A glutamine flanked by hydrophobic side chains marked the helical site on the target, a fimbrial assembly protein from Arsenophonus. The binder was an antibody Fv, with its heavy and light chains each numbered sequentially. All structures and binding effects reported here were model predictions rather than laboratory measurements.

Target sequence: MLVGLLIGCTSINKDVDIAIVTRTQLGIAYLSGGNYPAASYHFKKIMLAEPNNGIANLGMAVMMRQQKQPELALKYFKVAMRSSAINNTSMRYYYLDFLCSENIS

Starting design: VH: EVQLVESGGGLVQPKGSLKLSCAASGFTSSQYLMNWVRQAPGKGLEWVARILPNFNSYATYYADSVKDRFTISRDDSQSMLYLQMNNLKTEDTAMYYCVRESLRDNRDHPSLTMEYWGQGTLVTVSA VL: DIQMTQSTSSLSASLGDRVTISCRASQDIKKYLNWYQQKPDGTVKVLIYYADKLESGVPSRFSGSGSGTDYSLTISNLEQEDIATYFCQQLKSLLVTFGGGTKLEIK

A model of the two together, with the target as the first chain:
């Protein structure tokens, strides 16, 4: 669709912002360490600047899935999977595993 | 413990080529910004190149002085960072350092520091 | 590119002195400025990050200040071990730049 192509071509930032790179690293580190409030803080700060940021939305999706909130996790997963940086074969299988485990069509 | 070990320096003639390597250990290299920084004899520090983590598609950035002659790359499966240097000039003579940045969580103002430096490898470009 | 200028390339001071090293950016860097110390043996370490935050393990006699385009590093009560070259560095941009350095000598 033309809208889907425009979204893919007109990502929120034309250039990489160092502050977003830094917050992404922090968010991933906190998520890996199980500090979900700190991870959420940084991912949400990224999404204030880049609402469709793939990694930030994926991080939120993983946390919502862990917290047994599959409807909210699905919302974040869908946004994450629109990002060309995230939507790859490995992440498609991870997303399908989530859909199957939650009986979502 | 974080360790960075550079290699591949040496004597080379102008217009020659050289490839530097940096072996990284003690951290998951794919998640960190990596840099090359150089210092000519008796001169200050000069940033050369940077490569971003996997989540930014390994985007690369170069100082104007080396753009189109140098290529930074990484092989995260082997925890290696590289600098391919082509069309070398005498002004490229320097100690070359592999540098990993570290995160400082300042909540509203997260910051990066160049905390970990290798020992350096000397490149001499001389006719 | 953001250019970083340290107008004083060399500075001589006595033990116990207070020394201020200046750094100017060609544009507003929003306090994304670090200070580094390079000892005579060539080893480099972080002193200050985000203009005024003291790195862990660095003596409290080091302090940073500034905003916008003008920044400074202050060393109070100079000690012999403070013989080094001091560099400012901006990290506002993905294209990193260092100042030219200020060499500090104890007379």
């Amino acid at each position: 669709m033309l809208v889907g192509l425009l979204i893919g071509c007109t990502s929120i930032n034309k250039d990489v912002d160092i502050a977003i790179v830094t917050r992404t690293q922090l968010g991933i580190a906190y998520l890996s360490g199980g500090n979900y409030p700190a991870a959420s803080y940084h991912f949400k700060k990224i999404m204030l600047a880049e609402p469709n940021n793939g990694i930030a939305n994926l991080g939120m999706a993983v946390m919502m899935r862990q917290q047994k909130q599959p409807e909210l996790a699905l919302k974040y997963f869908k946004v994450a999977m629109r990002s060309s940086a995230i939507n790859n074969t490995s992440m498609r299988y991870y997303y399908l595993d989530f859909l199957c485990s939650e009986n979502i069509s | 413990e974080v360790q960075l070990v550079e290699s591949g320096g040496g004597l080379v003639q102008p217009k020659g080529s050289l490839k530097l390597s940096c072996a990284a250990s003690g951290f998951t290299s794919s998640q960190y910004l990596m840099n090359w920084v150089r210092q000519a004899p008796g001169k200050g520090l000069e940033w050369v190149a940077r490569i971003l983590p996997n989540f930014n598609s390994y985007a690369t950035y170069y100082a104007d002085s080396v753009k189109d002659r140098f290529t930074i790359s990484r092989d995260d499966s082997q925890s290696m960072l590289y600098l391919q240097m082509n069309n070398l000039k005498t002004e490229d003579t320097a100690m070359y350092y592999c540098v990993r940045e570290s995160l400082r969580d300042n909540r509203d103002h997260p910051s990066l520091t160049m905390e970990y430096w290798g020992q350096g490898t000397l490149v001499t470009v001389s006719a | 590119d953001i250019q970083m200028t340290q107008s004083t390339s060399s500075l001589s001071a006595s033990l116990g002195d207070r020394v201020t090293i200046s750094c100017r950016a060609s544009q507003d860097i929003k306090k994304y400025l670090n200070w580094y110390q390079q000892k005579p043996d060539g080893t480099v370490k972080v002193l200050i990050y985000y203009a005024d935050k003291l790195e862990s393990g660095v003596p409290s006699r080091f302090s940073g200040s500034g905003s916008g385009t003008d920044y400074s590093l202050t060393i109070s009560n100079l000690e012999q071990e403070d013989i080094a070259t001091y560099f400012c560095q901006q990290l506002k941009s993905l294209l990193v730049t260092f100042g030219g350095g200020t060499k500090l000598e104890i007379k």

In the starting model, the backbone of heavy Q31 hydrogen-bonded to that glutamine, target Q25, while heavy L33 and F55 lay against target V21. The heavy CDR-H3 loop ran along target T22, R23 and L26 and made polar contacts with target Y30, Y41, H42 and K45. Light L94 rested on target V16 and I18. Each design was built on the best one so far, the incumbent, and compared with it. Binder residues are labelled heavy or light.

## Design 1

Against the target, the heavy L33->V + heavy L112->F + light K92->E variant was predicted to perform far worse than the incumbent, which remained the starting design. Heavy L33 had covered target V21, heavy L112 had met target I18 and T22, and light K92 had only grazed I18. The variant could not be placed reliably on the target. Shrinking one leucine and enlarging the other may have spoiled the fit, but their effects could not be separated from the charge reversal.

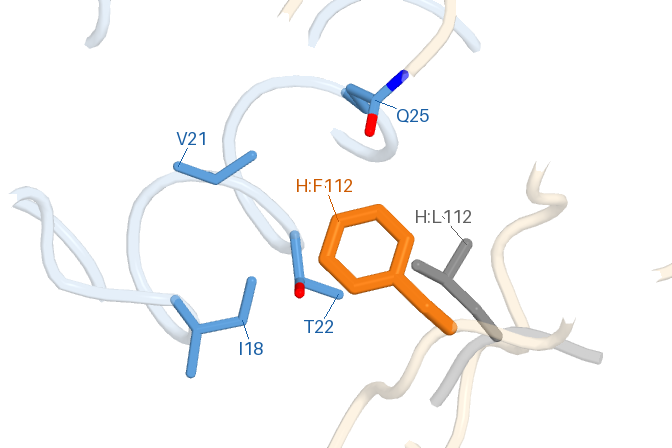
Heavy L112->F is shown near target I18, V21, T22 and Q25, with the old side chain gray, the new one orange and the target residues blue. These views use one predicted model apiece and draw its polar contacts as dashes; the text goes by what most predictions agree on, which may be fewer bonds.

## Design 2

In terms of predicted binding, heavy P53->T made the binder superior to the incumbent and was carried forward. The CDR-H2 proline had made no consistent contact, whereas threonine lay against target Q25 and hydrogen-bonded to it. Unlike proline, threonine offers a hydroxyl and a backbone NH, which presumably suited the glutamine amide. Neighbouring contacts also shifted: heavy L33 gained Q25, heavy L52 gained target V21, and heavy F55 exchanged target V21, T24 and Q25 for M91.

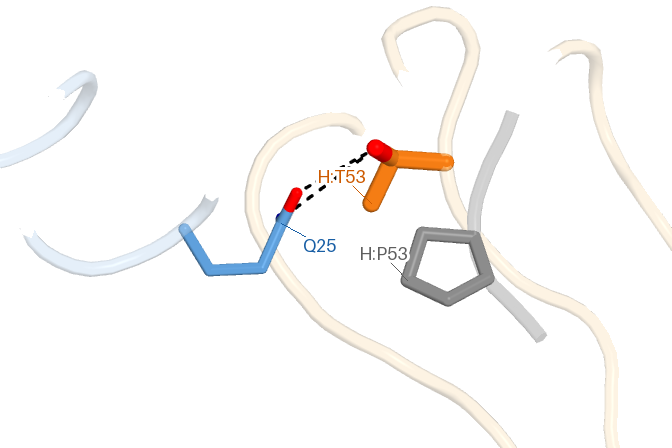
Heavy P53->T is shown beside target Q25.

## Design 3

Under light L91->S, predicted affinity held steady, and the incumbent was retained. Both the leucine and the smaller, polar serine only brushed target I18, so this CDR-L3 position apparently had little hydrophobic contact to lose. Light L94 picked up target V21 without evident benefit.

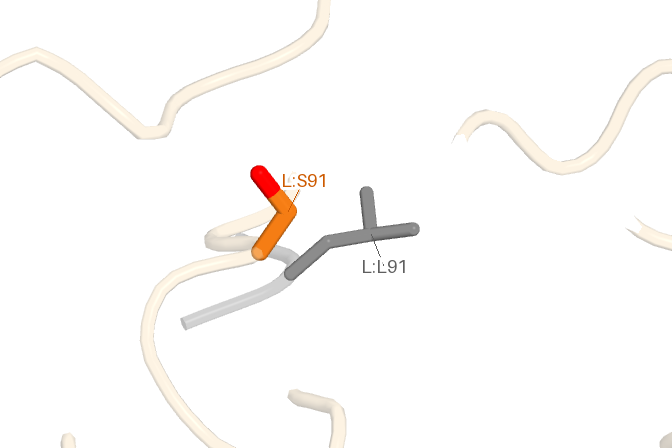
Light L91->S is shown, with no target residue near enough to be drawn.

## Design 4

In silico, light K92->R left affinity essentially unaltered and was not adopted. Lysine had skirted target I18, and arginine kept the positive charge while also approaching target D17. That approach fell short of a salt bridge, which probably explained the lack of effect.

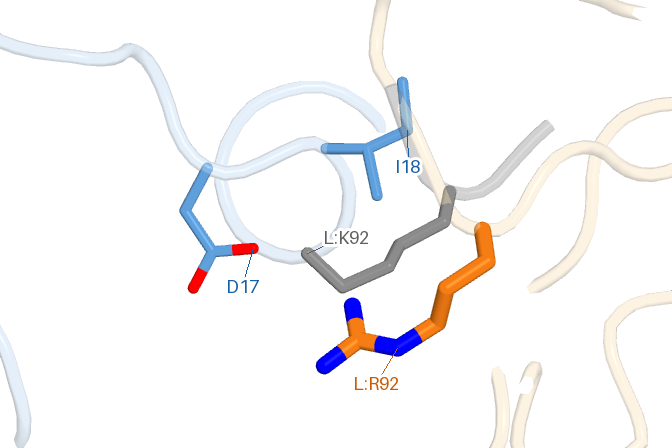
Light K92->R is shown near target D17 and I18.

## Design 5

As far as modelled binding went, heavy R107->G was neutral, and the incumbent stood. The CDR-H3 arginine had hydrogen-bonded to target R23 through its backbone, while glycine made only glancing contact with target R23, Y41 and H42. Removing the whole side chain at no apparent cost suggested that its length and charge contributed little.

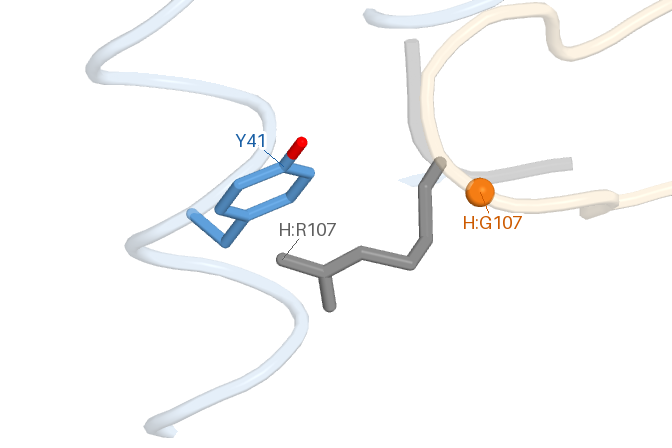
Heavy R107->G is shown near target Y41.

## Design 6

According to the prediction, heavy F55->H + heavy R107->I + light L91->Q made the binder worse at holding the target, and the set was discarded. Heavy F55 had spanned target I28, I55 and M91, but the smaller, more polar histidine kept only I28. Heavy I107 lost the backbone bond to target R23, and light Q91 stayed peripheral. Heavy T53 also lost target Q25, and heavy D105 lost its bond to target H42. Since the other positions had tolerated change, histidine was a plausible cause, although it was not tested alone.

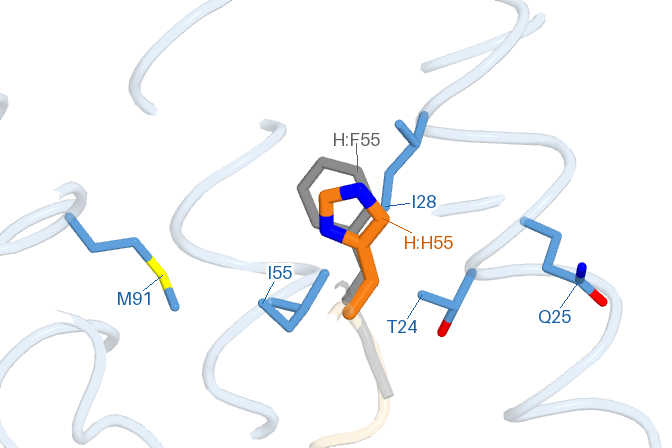
Heavy F55->H is shown among target T24, Q25, I28, I55 and M91.

## Design 7

The heavy D105->Q variant was computed to perform far worse against the target than the incumbent, which was kept. The CDR-H3 aspartate had rested against target L26 and Y30 and hydrogen-bonded to both Y30 and H42. Glutamine retained only the bond to Y30. The contacts of heavy T53 with target Q25 and the salt bridge from heavy D108 to target K45 also disappeared. A longer, neutral side chain apparently could not bridge the tyrosine and histidine as the compact carboxylate had.

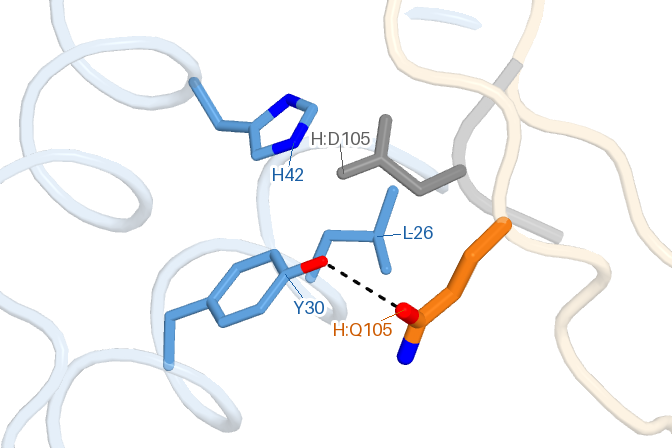
Heavy D105->Q is shown with target L26, Y30 and H42.

## Design 8

For binding the target, heavy R107->N left the binder on par with the incumbent in the model and was set aside. The backbone bond to target R23 gave way to marginal contact with target R23, Y41 and H42. The result echoed glycine, suggesting that a small polar side chain added nothing here.

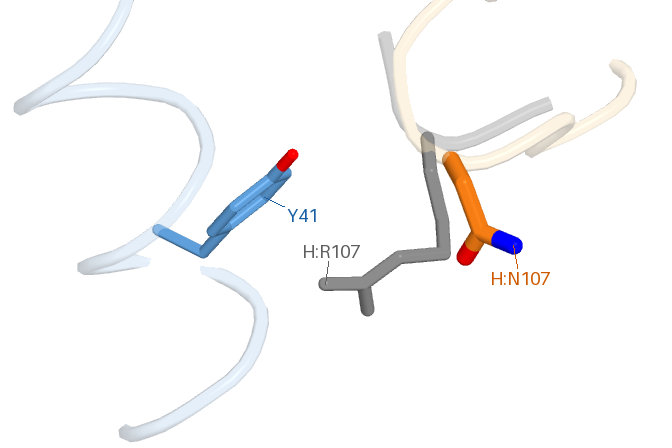
Heavy R107->N is shown near target Y41.

## Design 9

With heavy R107->F, expected affinity stayed level, so arginine remained. Phenylalanine preserved the backbone bond to target R23 and set its ring against target Y41 and H42. Heavy P110 gained target L26, but heavy D108 lost its salt bridge to target K45. These changes may have offset one another, or the position may simply have been permissive.

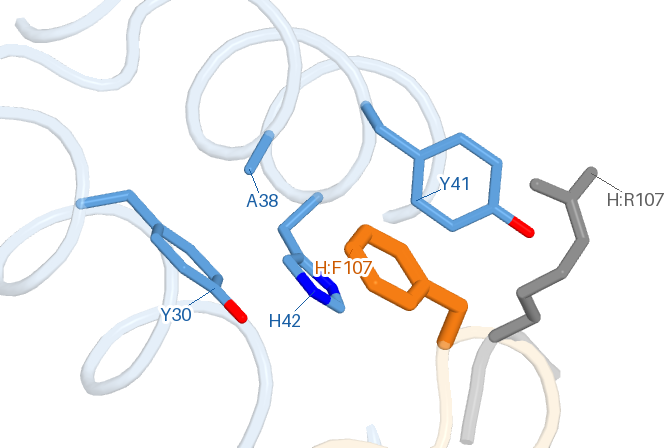
Heavy R107->F is shown among target Y30, A38, Y41 and H42.

## Design 10

In silico, heavy Q31->M + heavy N56->F + heavy R107->G raised affinity, and this design became the incumbent. Heavy M31 in CDR-H1 kept the backbone bond to target Q25 and added contact with target I28. In CDR-H2, heavy N56 had only skimmed the helix, whereas phenylalanine settled onto target V21 and T24. Heavy G107 kept the backbone bond to target R23, and heavy L103 and P110 gained target T22 and L26, respectively.

Because glycine alone had been neutral, the gain probably came from replacing amides with hydrophobic side chains over a largely nonpolar surface. The shares of methionine and phenylalanine were not resolved.

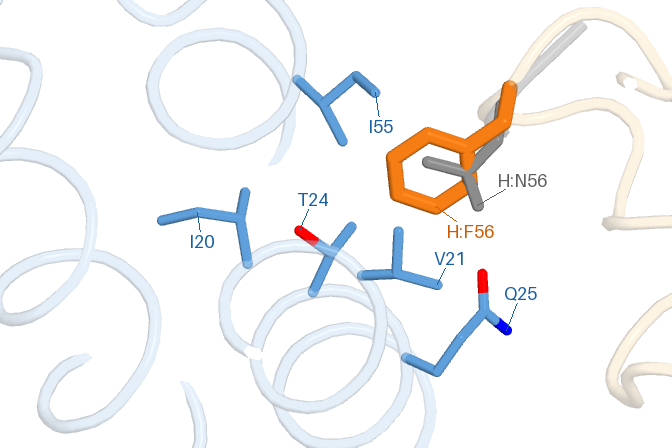
Heavy N56->F is shown with target I20, V21, T24, Q25 and I55.

## Design 11

Light L95->S was neutral for predicted binding and was not carried forward. Neither leucine nor serine engaged the target consistently from this CDR-L3 position. A backbone hydrogen bond appeared between heavy N54 and target N88, without a discernible advantage.

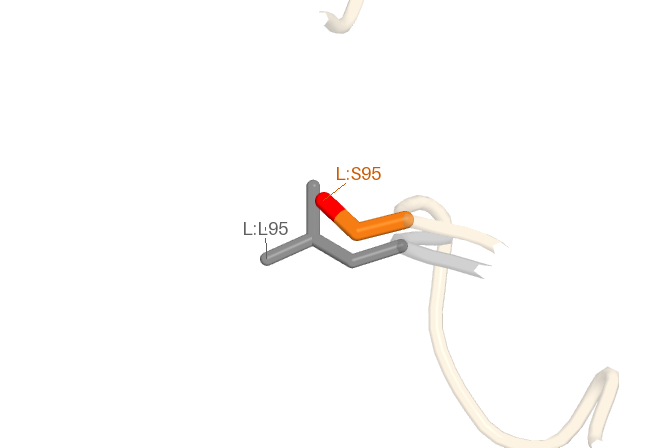
Light L95->S is shown, with no target residue within drawing range.

## Design 12

The prediction indicated that heavy D105->V made the binder worse at holding the target, so aspartate stayed. Valine still touched target L26, but its nonpolar side chain could not hydrogen-bond to target Y30 or H42. Heavy G107 also lost its bond to target R23, and heavy L33 and T53 lost packing with target V21 and Q25, respectively. Together with the glutamine result, this implied that neither hydrophobic contact nor a bond to Y30 alone could stand in for aspartate.

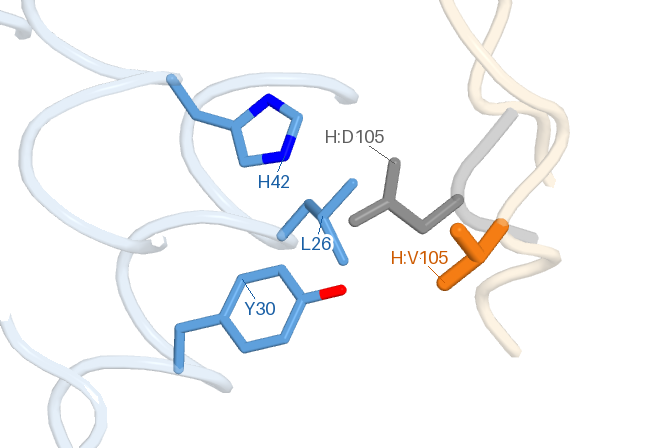
Heavy D105->V is shown with target L26, Y30 and H42.

## Design 13

Against the target, the heavy M31->Q + heavy F55->I + heavy D105->V variant performed far worse in the model, and the incumbent was kept. Heavy Q31 lost both target I28 and the backbone bond to target Q25, while heavy V105 only grazed target L26 and Y30. Heavy I55 kept I28 and added target I55. Heavy L33 and T53 lost contacts around Q25, although heavy D108 gained a salt bridge to target R23. Valine had already been unfavourable alone, and the larger drop suggested a further cost from one or both accompanying substitutions.

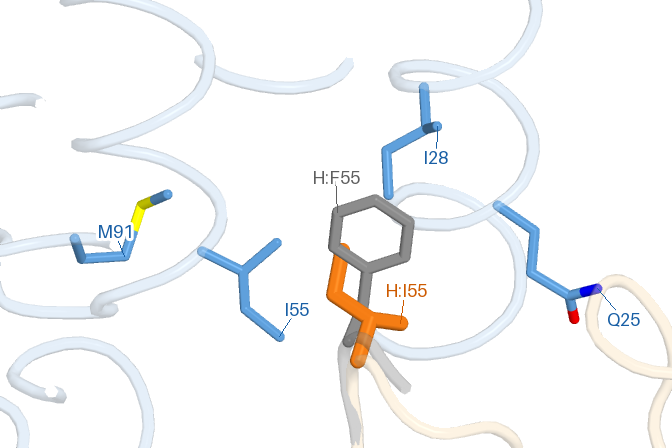
Heavy F55->I is shown among target Q25, I28, I55 and M91.

## Design 14

In terms of computed binding, heavy R50->W + heavy F56->A + heavy P110->V made the binder far inferior to the incumbent and was dropped. Alanine gave up the contacts of heavy F56 with target V21 and T24, and heavy W50 lost the arginine's faint contact with target I18. Heavy V110 kept target T22, R23 and L26 and added A19, while the salt bridge from heavy D108 to target K45 was lost. Removing the phenyl ring was a likely contributor, but the bulky tryptophan or the loss of proline's rigidity could also have mattered.

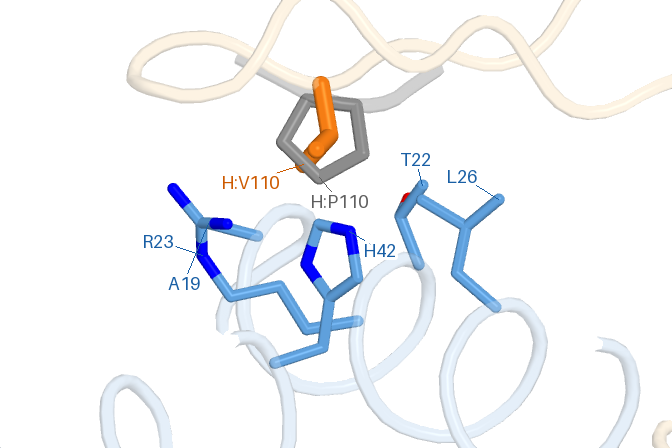
Heavy P110->V is shown with target A19, T22, R23, L26 and H42.

## Design 15

Under heavy F55->Y + heavy P110->N + light K92->R, modelled affinity held steady, and the incumbent was unchanged. Tyrosine preserved an aromatic ring against target I28 and also reached target I55. Heavy N110 kept target L26 but not T22 or R23, and light R92 again hovered near target D17 and I18. The proline therefore seemed replaceable, unless gains elsewhere, such as heavy M31 reaching target A29, had masked a cost.

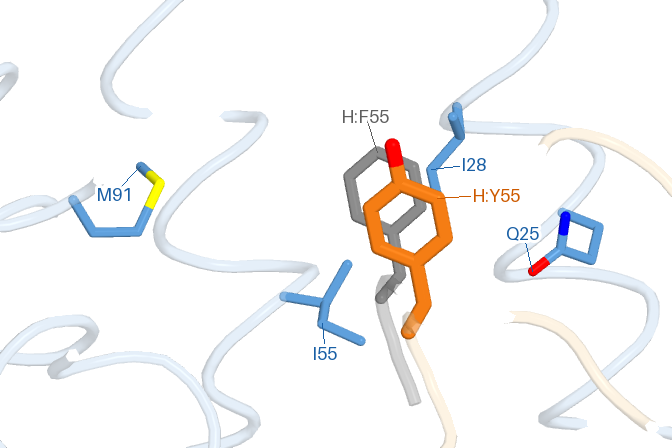
Heavy F55->Y is shown among target Q25, I28, I55 and M91.

## Design 16

In silico, heavy L33->Y + heavy F56->V + light S93->F lowered affinity sharply, and none of the substitutions was kept. Heavy Y33 retained target V21 and Q25 and added a hydrogen bond to the V21 backbone. Heavy V56, however, lost V21 and only brushed target T24 and I55. Light F93, like the serine, stayed at the margin near target I18. Valine was perhaps too short to replace the phenyl ring, although crowding by either new aromatic residue could not be excluded.

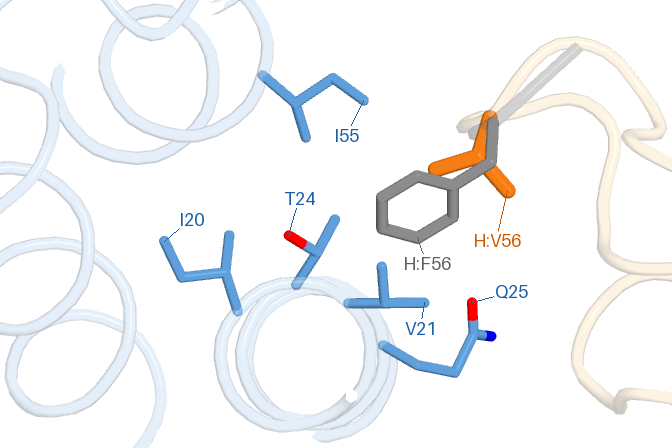
Heavy F56->V is shown with target I20, V21, T24, Q25 and I55.

## Design 17

As far as predicted binding went, heavy L103->D + heavy D105->N + heavy G107->A was strongly detrimental, and the incumbent stood. Heavy D103 lost target T22 and placed a charge beside target Q25 and L26, where leucine had offered a nonpolar surface. Heavy N105 kept L26 and the bond to target Y30 but, like glutamine and valine, did not bond to target H42. Heavy A107 lost the backbone bond to target R23, and heavy T53 lost Q25. Given the tolerance of heavy position 107, the other substitutions were the likelier causes.

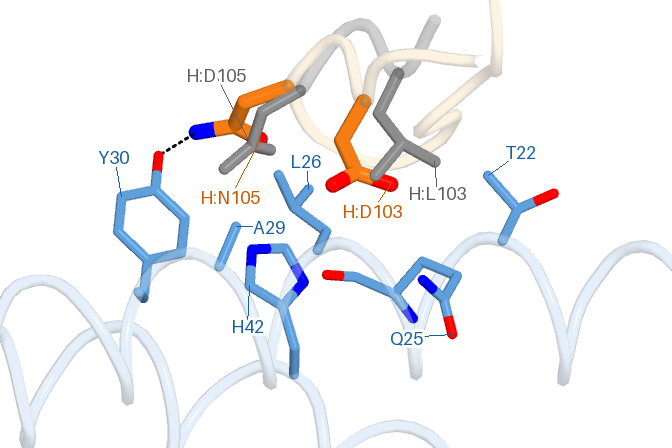
Heavy D105->N and heavy L103->D are shown with target T22, Q25, L26, A29, Y30 and H42.

## Final design and target preferences

The best design overall was design 10, which carried heavy Q31->M + P53->T + N56->F + R107->G. It was predicted to bind far better than the starting design, with moderate confidence in the modelled interface.

Final design: VH: EVQLVESGGGLVQPKGSLKLSCAASGFTSSMYLMNWVRQAPGKGLEWVARILTNFFSYATYYADSVKDRFTISRDDSQSMLYLQMNNLKTEDTAMYYCVRESLRDNGDHPSLTMEYWGQGTLVTVSA VL: DIQMTQSTSSLSASLGDRVTISCRASQDIKKYLNWYQQKPDGTVKVLIYYADKLESGVPSRFSGSGSGTDYSLTISNLEQEDIATYFCQQLKSLLVTFGGGTKLEIK

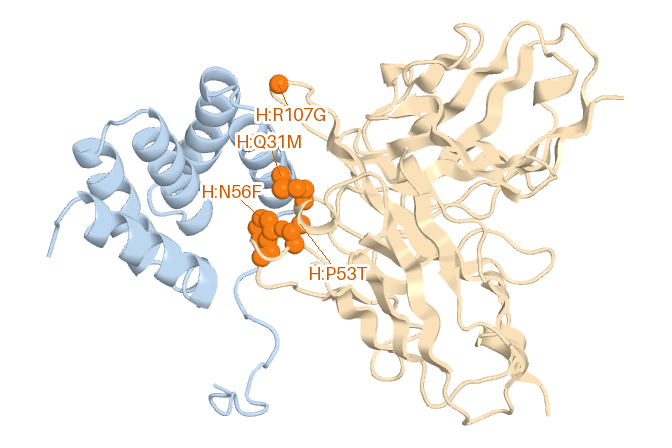
The whole final complex is shown with the target pale blue, the binder pale orange and the side chains that differ from the start as orange spheres.

The predictions favoured hydrophobic cover along the target helix, combined with well-placed polar partners. Single substitutions gave the clearest support for threonine at heavy 53, bonding to target Q25, and aspartate at heavy 105, bridging target Y30 and H42. Combined substitutions pointed to a large hydrophobic ring at heavy 56 over target V21 and T24, and to methionine at heavy 31 and phenylalanine or tyrosine at heavy 55 against target I28. Leucines at heavy 33, 103 and 112 and light 94 completed the nonpolar surface, and heavy D108 paired with target R23, Y41 and K45, though none of these was varied alone.

Heavy 107 and light 91, 92 and 95 tolerated the single substitutions tried but offered no predicted gain. The predictions argued most firmly against replacing heavy D105. More tentatively, they disfavoured shrinking heavy F56, putting histidine at heavy 55, introducing a charge at heavy 103, or resizing the leucines at heavy 33 and 112.